# Mutating a minibinder against acylphosphatase

The target is acylphosphatase from Rhodospirillales.

Target sequence: MKATHLIITGRVQGVGFRDWLAGEAHRLGLAGWVRNIGHDQVEALIAGETSAVEECLRTCRRGPPLASVKSITDANAQPPAEAGFHKLASRPHA

Starting binder sequence: MLEDIDEILRELRKEFRKAKRRGDRDLYNEVKVALEFLRKIRKMMDSGKYDEAVKLILFVYRRAPMFFYSIPDNDELKRAMRRLIRKAERYMR

Predicted complex (target, then binder):
């Protein structure tokens, strides 16, 4: 089991990224959350089977069709407190 | 499909004004991207690229369906988007 924190930078807001990632998380059996940060970032926590987390990370490099992902920063993280995968309110930044 | 696209564009322009008035950055970005996309589709259809436009609608829908329904609290917009998608699917059968 693995939990990974992601910062996804690029044209990633307004393109359906959060809903797309929630769909990927359901497909892959992942728990966690996703939210917008600032104007050009999506922050996520994805947790579950290591192979599923790695697959999700691979698909995030593409994103939904209208996204343009410039970079992904990933790091090991603590598992989420809540079960399931949730869309959270946007934040201005850290 | 053109009538549905024109209705969607009218509703998106209303939502764009709403987002500006409220200073709602998330709504602004969602509406801006949707406007850009639907304007591109309309332009493609006007220039005779009807098949290509429909294929693009369906490509986006199949990979990110919630893109078409992300704007909250506008039933007219949601209904027009549903009609657009259904007509696009029939066209490609």
């Amino acid at each position: 089991m693995k939990a990974t924190h992601l910062i996804i930078t690029g044209r990633v807001q307004g393109v359906g990224f959060r809903d797309w990632l929630a769909g990927e998380a359901h497909r892959l059996g992942l728990a966690g959350w996703v939210r917008n940060i600032g104007h050009d970032q999506v922050e996520a926590l994805i947790a579950g089977e290591t192979s599923a987390v790695e697959e999700c990370l691979r698909t995030c490099r593409r994103g939904p069709p209208l996204a343009s992902v410039k970079s992904i920063t990933d790091a090991n993280a603590q598992p989420p407190a809540e079960a399931g995968f949730h869309k959270l309110a946007s934040r201005p930044h850290a | 499909m053109l009538e549905d696209i024109d209705e969607i564009l009218r509703e998106l322009r209303k939502e764009f004004r709403k987002a500006k008035r409220r200073g709602d950055r998330d709504l602004y970005n969602e509406v801006k991207v949707a406007l850009e996309f639907l304007r591109k589709i309309r332009k493609m259809m006007d220039s005779g690229k009807y098949d290509e436009a429909v294929k693009l609608i369906l490509f986006v829908y199949r990979r990110a369906p919630m893109f078409f329904y992300s704007i909250p609290d506008n039933d007219e917009l949601k209904r027009a988007m549903r009609r657009l998608i259904r007509k696009a699917e029939r066209y490609m059968r």

All structures and binding changes described here are computational predictions, not experimental observations.

## Trial 1: Met66Arg

Met66, in helix 4 of the binder, rests against the target's helical Asp19. Should it become arginine, recognition of the target is predicted to deteriorate, so the starting design remains the parent, the best design so far and the basis of the next trial.

The model cannot place the variant reliably. Arginine might seem a natural partner for aspartate, but methionine's uncharged packing may suit this spot better.

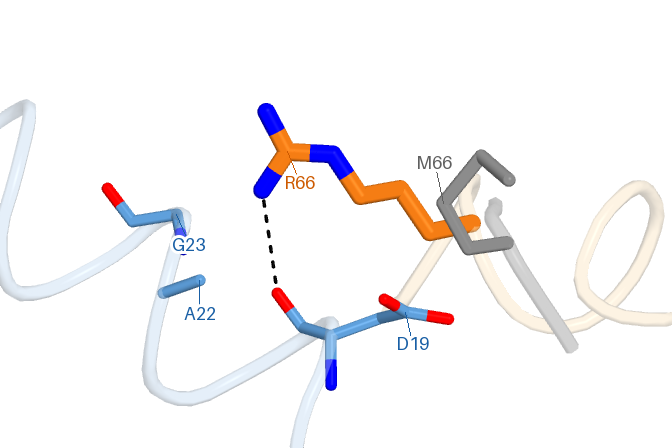
Met66Arg, with the old side chain in gray, the new one in orange, and target residues Asp19, Ala22 and Gly23 in blue. Throughout, dashed lines are the polar contacts of just the one model drawn; only those that persist from model to model count as bonds in the text.

## Trial 2: Ala64Asn

Ala64 sits in a binder loop and only grazes the target's Pro64 and Pro65. The predicted grip of the Ala64Asn variant tightens, and it becomes the parent.

Asn64 hydrogen-bonds to the backbone of target Val15 and Gly16 and lies against target Pro64. Its short amide probably helps by satisfying backbone groups to which alanine's methyl cannot bond.

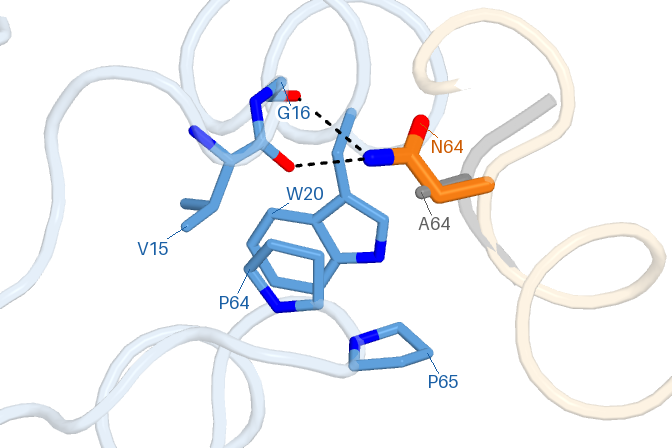
Ala64Asn among target residues Val15, Gly16, Trp20, Pro64 and Pro65.

## Trial 3: Asn29Leu, Val33Ile and Phe37Leu

In binder helix 2, Asn29 hydrogen-bonds to target Gln13, Val33 meets target Gly14 and Val15, and Phe37 leans on target Leu66. If all three mutations are introduced, the computed verdict for binding is severe impairment, and the parent stays.

No dependable pose emerges. Leucine cannot make asparagine's side-chain hydrogen bond, and the other mutations may spoil a close nonpolar fit, but their effects cannot be separated.

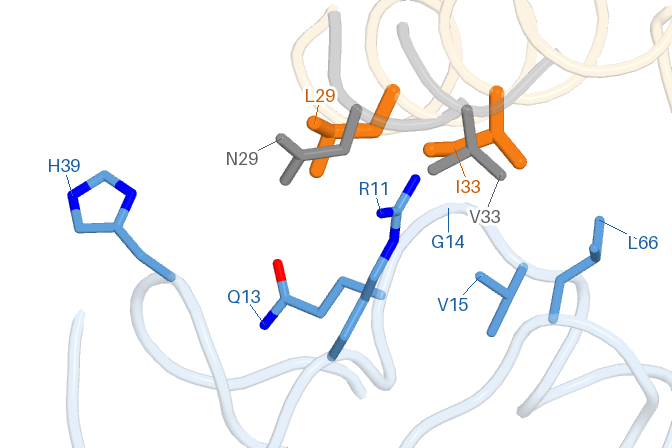
Val33Ile and Asn29Leu near target residues Gln13, Gly14, Val15 and Leu66.

## Trial 4: Ile5Val, Arg25Gln and Phe59Lys

The binder's Ile5, in helix 1, has no lasting target contact. Its Arg25 (helix 2) lies against target His39, and its Phe59 (helix 3) against target Pro65. In the model, these mutations appear to compromise binding greatly, and none is kept.

The variant's placement is uncertain. Exchanging an aromatic ring for a charge beside proline may be costly, as may shortening residue 25.

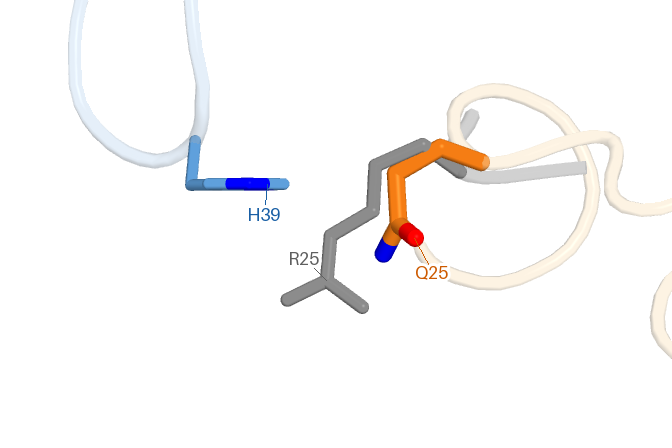
Arg25Gln beside target His39.

## Trial 5: Asp26Pro

Asp26, in binder helix 2, forms a salt bridge with the target's Arg18 and hydrogen bonds with its Asn36 and Ser90. Introduced into the binder, Asp26Pro gives a predicted affinity that is badly compromised, leaving the parent unchanged.

The model finds no convincing complex. Proline removes the carboxylate behind this polar network and may also distort the helix.

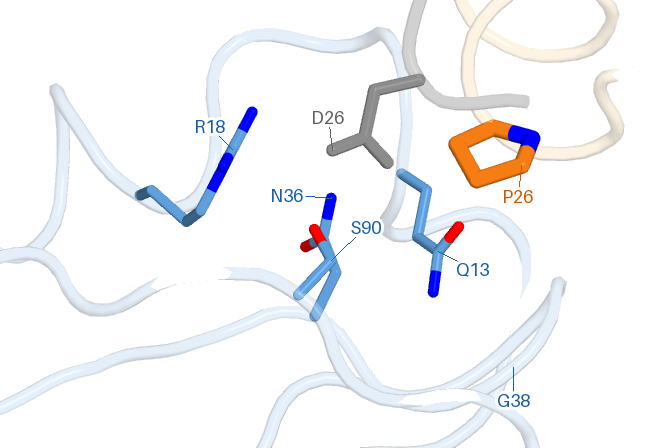
Asp26Pro with target residues Arg18, Asn36 and Ser90.

## Trial 6: Val33Ser, Met66His and Phe67Val

The binder's Val33 covers target Gly14 and Val15. In helix 4, its Met66 meets target Asp19, and its Phe67 meets target Val15 and Leu66. Should these mutations be made, recognition is expected to deteriorate sharply, so the parent stands.

The new contacts cannot be assigned with confidence. Smaller or more polar side chains plausibly erode the hydrophobic cover around target Val15, although no single mutation can be blamed.

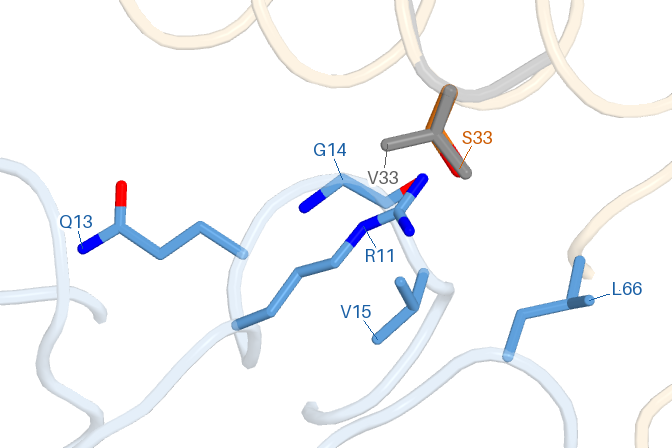
Val33Ser, laid onto the parent's pose, near target residues Gly14, Val15 and Leu66.

## Trial 7: Arg25Gly, Asp26Asn and Met66Ile

The binder's Arg25 and Met66 touch target His39 and Asp19, respectively, while its Asp26 bonds to target Arg18, Asn36 and Ser90. The modelled grip of this variant loosens greatly, and it is set aside.

No trustworthy pose results. Asparagine keeps aspartate's shape without its charge, so a lost salt bridge is one possible cause. A helix loosened by glycine is another.

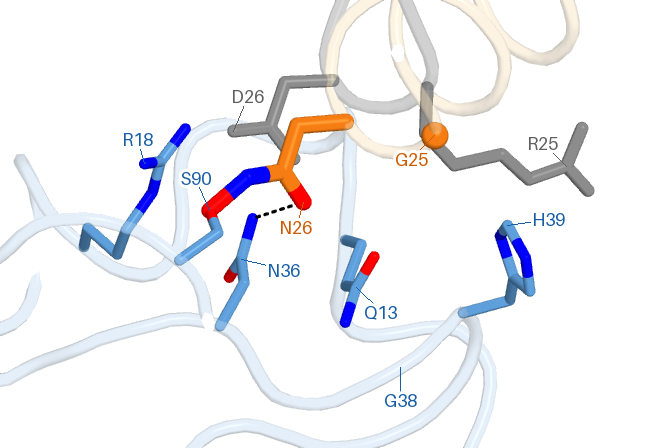
Asp26Asn and Arg25Gly with target residues Arg18, Asn36, His39 and Ser90.

## Trial 8: Arg63Gly

Arg63, in binder helix 3, presses against target Pro65. If Arg63Gly is introduced, the predicted verdict for binding is a large improvement, and the variant becomes the parent.

Gly63 merely brushes target Trp20 and Pro65, so its own contacts do not explain the gain. Removing the side chain may relieve crowding or let the adjoining binder loop settle more comfortably.

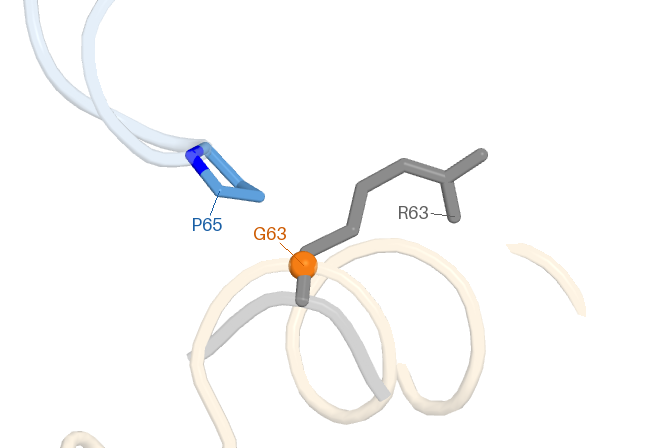
Arg63Gly beside target Pro65.

## Trial 9: Asn64Met

The binder's loop residue Asn64 bonds to the backbone of target Val15 and Gly16 and now nestles against target Trp20 and Pro64. Introducing Asn64Met gives a computed affinity that is severely compromised, so asparagine stays.

The variant has no well-defined placement. Methionine offers nonpolar surface but no amide, which suggests that the bonds to the target backbone matter.

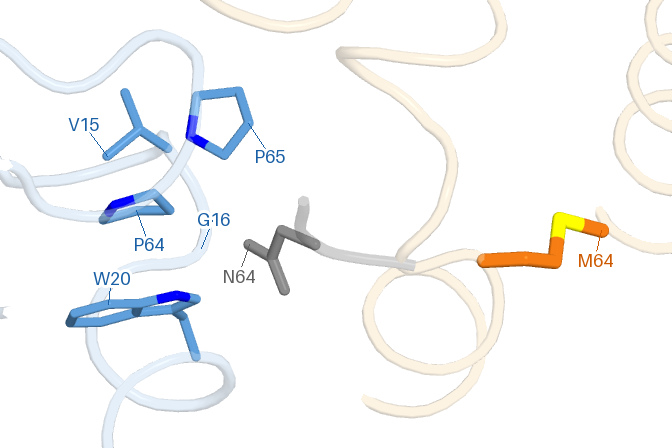
Asn64Met, laid onto the parent's pose, among target residues Val15, Gly16, Trp20 and Pro64.

## Trial 10: Asn64Phe

The same asparagine, bonded to the target backbone at Val15 and Gly16, gives way to an aromatic ring. Should Asn64Phe be made, recognition is predicted to deteriorate steeply, and the parent is retained.

Phe64 contacts target Gly16, Asp19, Trp20, Pro64 and Pro65, but the hydrogen bonds vanish and binder Met66 loses its contact with Asp19. Broader packing seems a poor substitute for well-placed polar bonds.

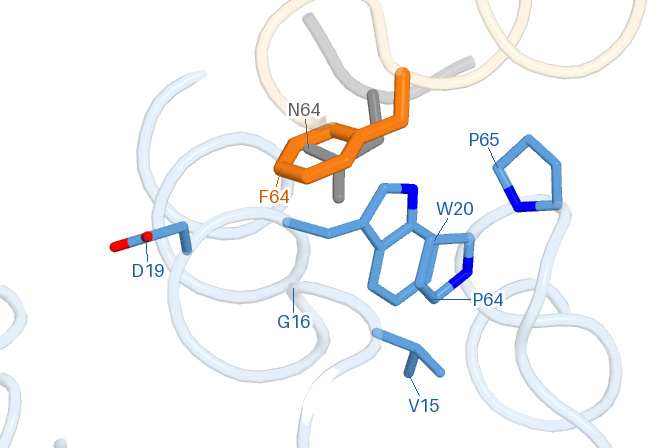
Asn64Phe among target residues Gly16, Asp19, Trp20, Pro64 and Pro65.

## Trial 11: Glu30Trp

Glu30, in binder helix 2, forms a salt bridge with target Arg18. The computed grip of the Glu30Trp variant tightens, and the mutation is carried forward.

The salt bridge is gone and Trp30 only skims target Gly14, so the contacts offer no clear explanation. An exposed ion pair can be worth little, because both partners must shed water to form it.

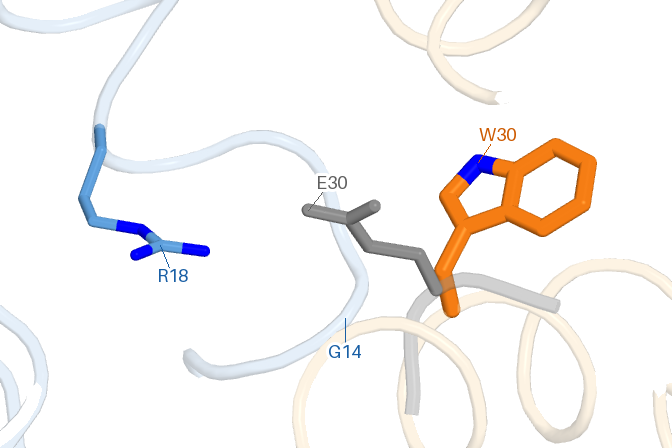
Glu30Trp near target residues Gly14 and Arg18.

## Trial 12: Gly63Tyr

Gly63, at the end of binder helix 3, makes only faint contact with target Trp20 and Pro65. If Gly63Tyr is introduced, the modelled verdict for binding is severe impairment, and glycine remains.

Tyr63 rests on Pro65, as arginine does in the starting design. A bulky side chain here may keep the surrounding interface from seating well.

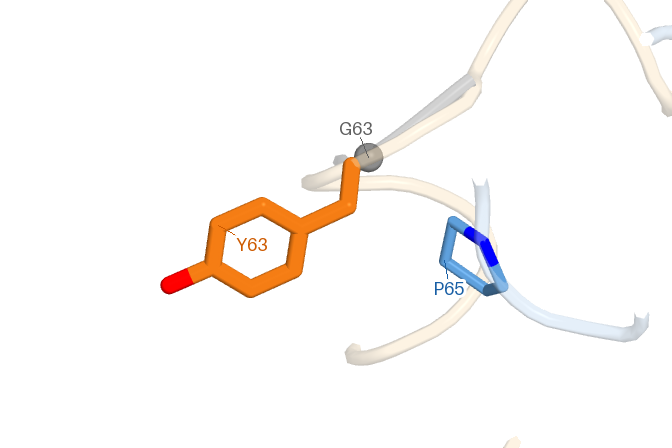
Gly63Tyr beside target Pro65.

## Trial 13: Gly63Phe

Binder Gly63, scarcely touching target Trp20 and Pro65, now receives a ring without tyrosine's hydroxyl. By the calculation, Gly63Phe appears to compromise binding, and the parent is unchanged.

Phe63 lies against Pro65, and binder Trp30 gains packing against target Gly14. These added contacts apparently fail to repay the loss of glycine's small size or backbone freedom.

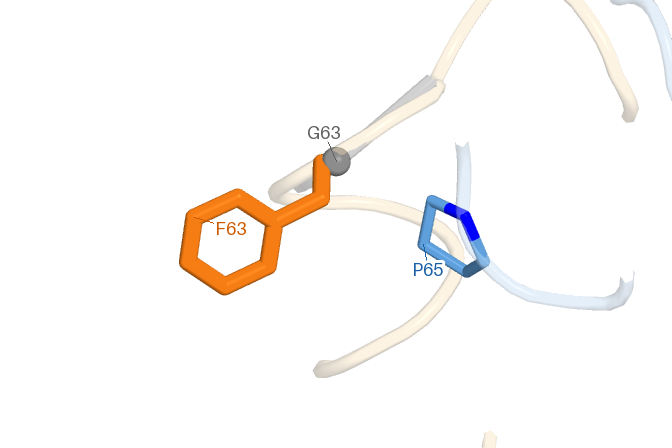
Gly63Phe beside target Pro65.

## Trial 14: Leu56Arg, Phe59Tyr and Ile71Glu

Neither Leu56, in binder helix 3, nor Ile71, in a binder loop, touches the target consistently, while the binder's Phe59 sits against target Pro65. Introduced together, the mutations give a predicted affinity that is improved, and all three enter the parent.

Glu71 forms a salt bridge with target Arg18, Tyr59 preserves the Pro65 contact, and Arg56 grazes target Pro65 and Leu66. The new ion pair is a plausible contributor, but no variant isolates it.

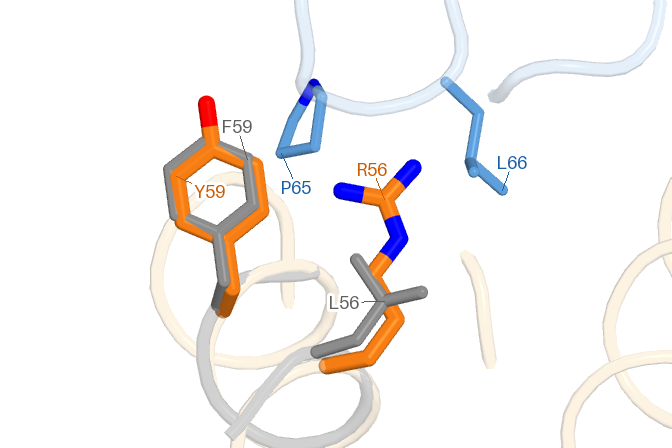
Phe59Tyr and Leu56Arg near target residues Pro65 and Leu66.

## Trial 15: Arg25Thr, Asp26Thr and Gly63Ile

Binder Arg25 now hydrogen-bonds to target His39 and the Gly38 backbone, besides leaning on His39. Binder Asp26 engages target Arg18, Asn36 and Ser90, and Gly63 brushes target Trp20 and Pro65. Should these mutations be made, recognition is expected to deteriorate greatly, so none is kept.

Thr25 hardly reaches His39, Thr26 only skims Arg18 and Ser90, and Ile63 meets Pro65. Both the lost polar bonds and renewed bulk at position 63 may contribute.

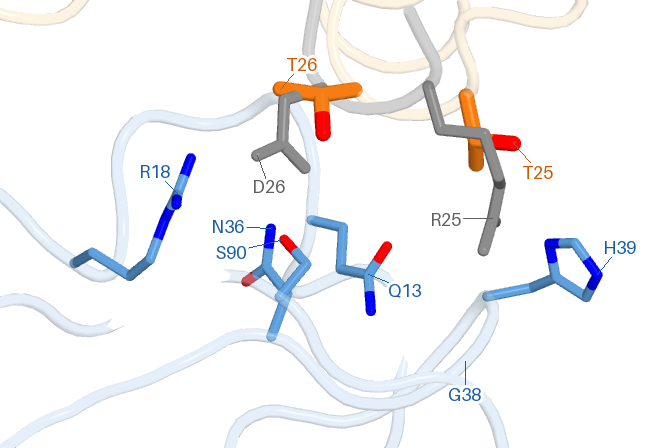
Asp26Thr and Arg25Thr with target residues Arg18, Asn36, Gly38, His39 and Ser90.

## Trial 16: Arg25Gln, Asp26Arg and Phe67Val

The binder's Arg25 holds target Gly38 and His39, its Asp26 engages target Arg18, Asn36 and Ser90, and its Phe67 covers target Val15 and Leu66. The predicted grip of this variant loosens drastically, and the parent stands.

The model settles on no reliable arrangement. Arg26 would put a positive charge near target Arg18, and Val67 would offer less hydrophobic surface; either could be responsible.

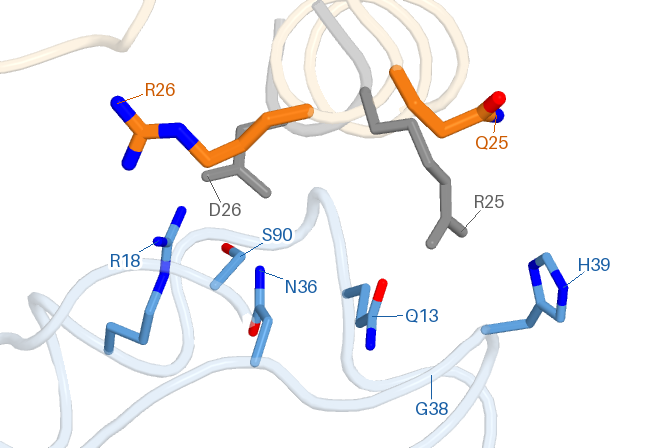
Asp26Arg and Arg25Gln, laid onto the parent's pose, near target residues Arg18, Asn36, His39 and Ser90.

## The final design

The best design is the parent from trial 14, carrying Glu30Trp, Leu56Arg, Phe59Tyr, Arg63Gly, Ala64Asn and Ile71Glu. It is predicted to bind far better than the starting design, and its interface is modelled with confidence.

Final binder sequence: MLEDIDEILRELRKEFRKAKRRGDRDLYNWVKVALEFLRKIRKMMDSGKYDEAVKRILYVYRGNPMFFYSEPDNDELKRAMRRLIRKAERYMR

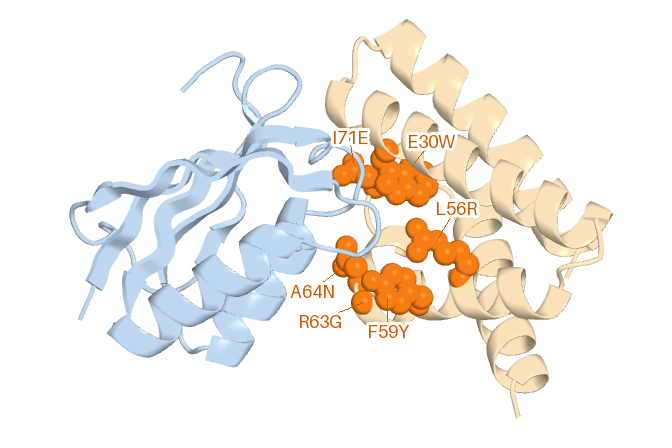
The final complex, with the target in pale blue, the binder in pale orange, and side chains that differ from the start as orange spheres.

## What this target wants from a binder

The predictions favor asparagine at binder position 64, bonding to the backbone of target Val15 and Gly16, with glycine beside it at 63. Single mutations support both choices. They also support tryptophan over glutamate at 30, where the final design packs against target Gly14, though the reason is less clear.

The favored polar contacts center on binder Asp26, which meets target Arg18, Asn36 and Ser90. Around it, the binder's Arg25 bonds to target Gly38 and His39, its Asn29 to Gln13, its Ser70 to Asp19, and its Glu71 to Arg18. Nonpolar and aromatic side chains at binder positions 33, 37, 59, 60 and 67 cover the target loops at Gly14–Val15 and Pro65–Leu66, while binder Met66 rests on target Asp19. Most of these preferences are inferred from modelled contacts or combined mutations, so they are less certain.

The predictions argue against bulk at 63, large hydrophobic residues at 64, proline at 26 and arginine at 66. They also disfavor combinations that strip the charges from 25 and 26 or shrink the hydrophobic cover.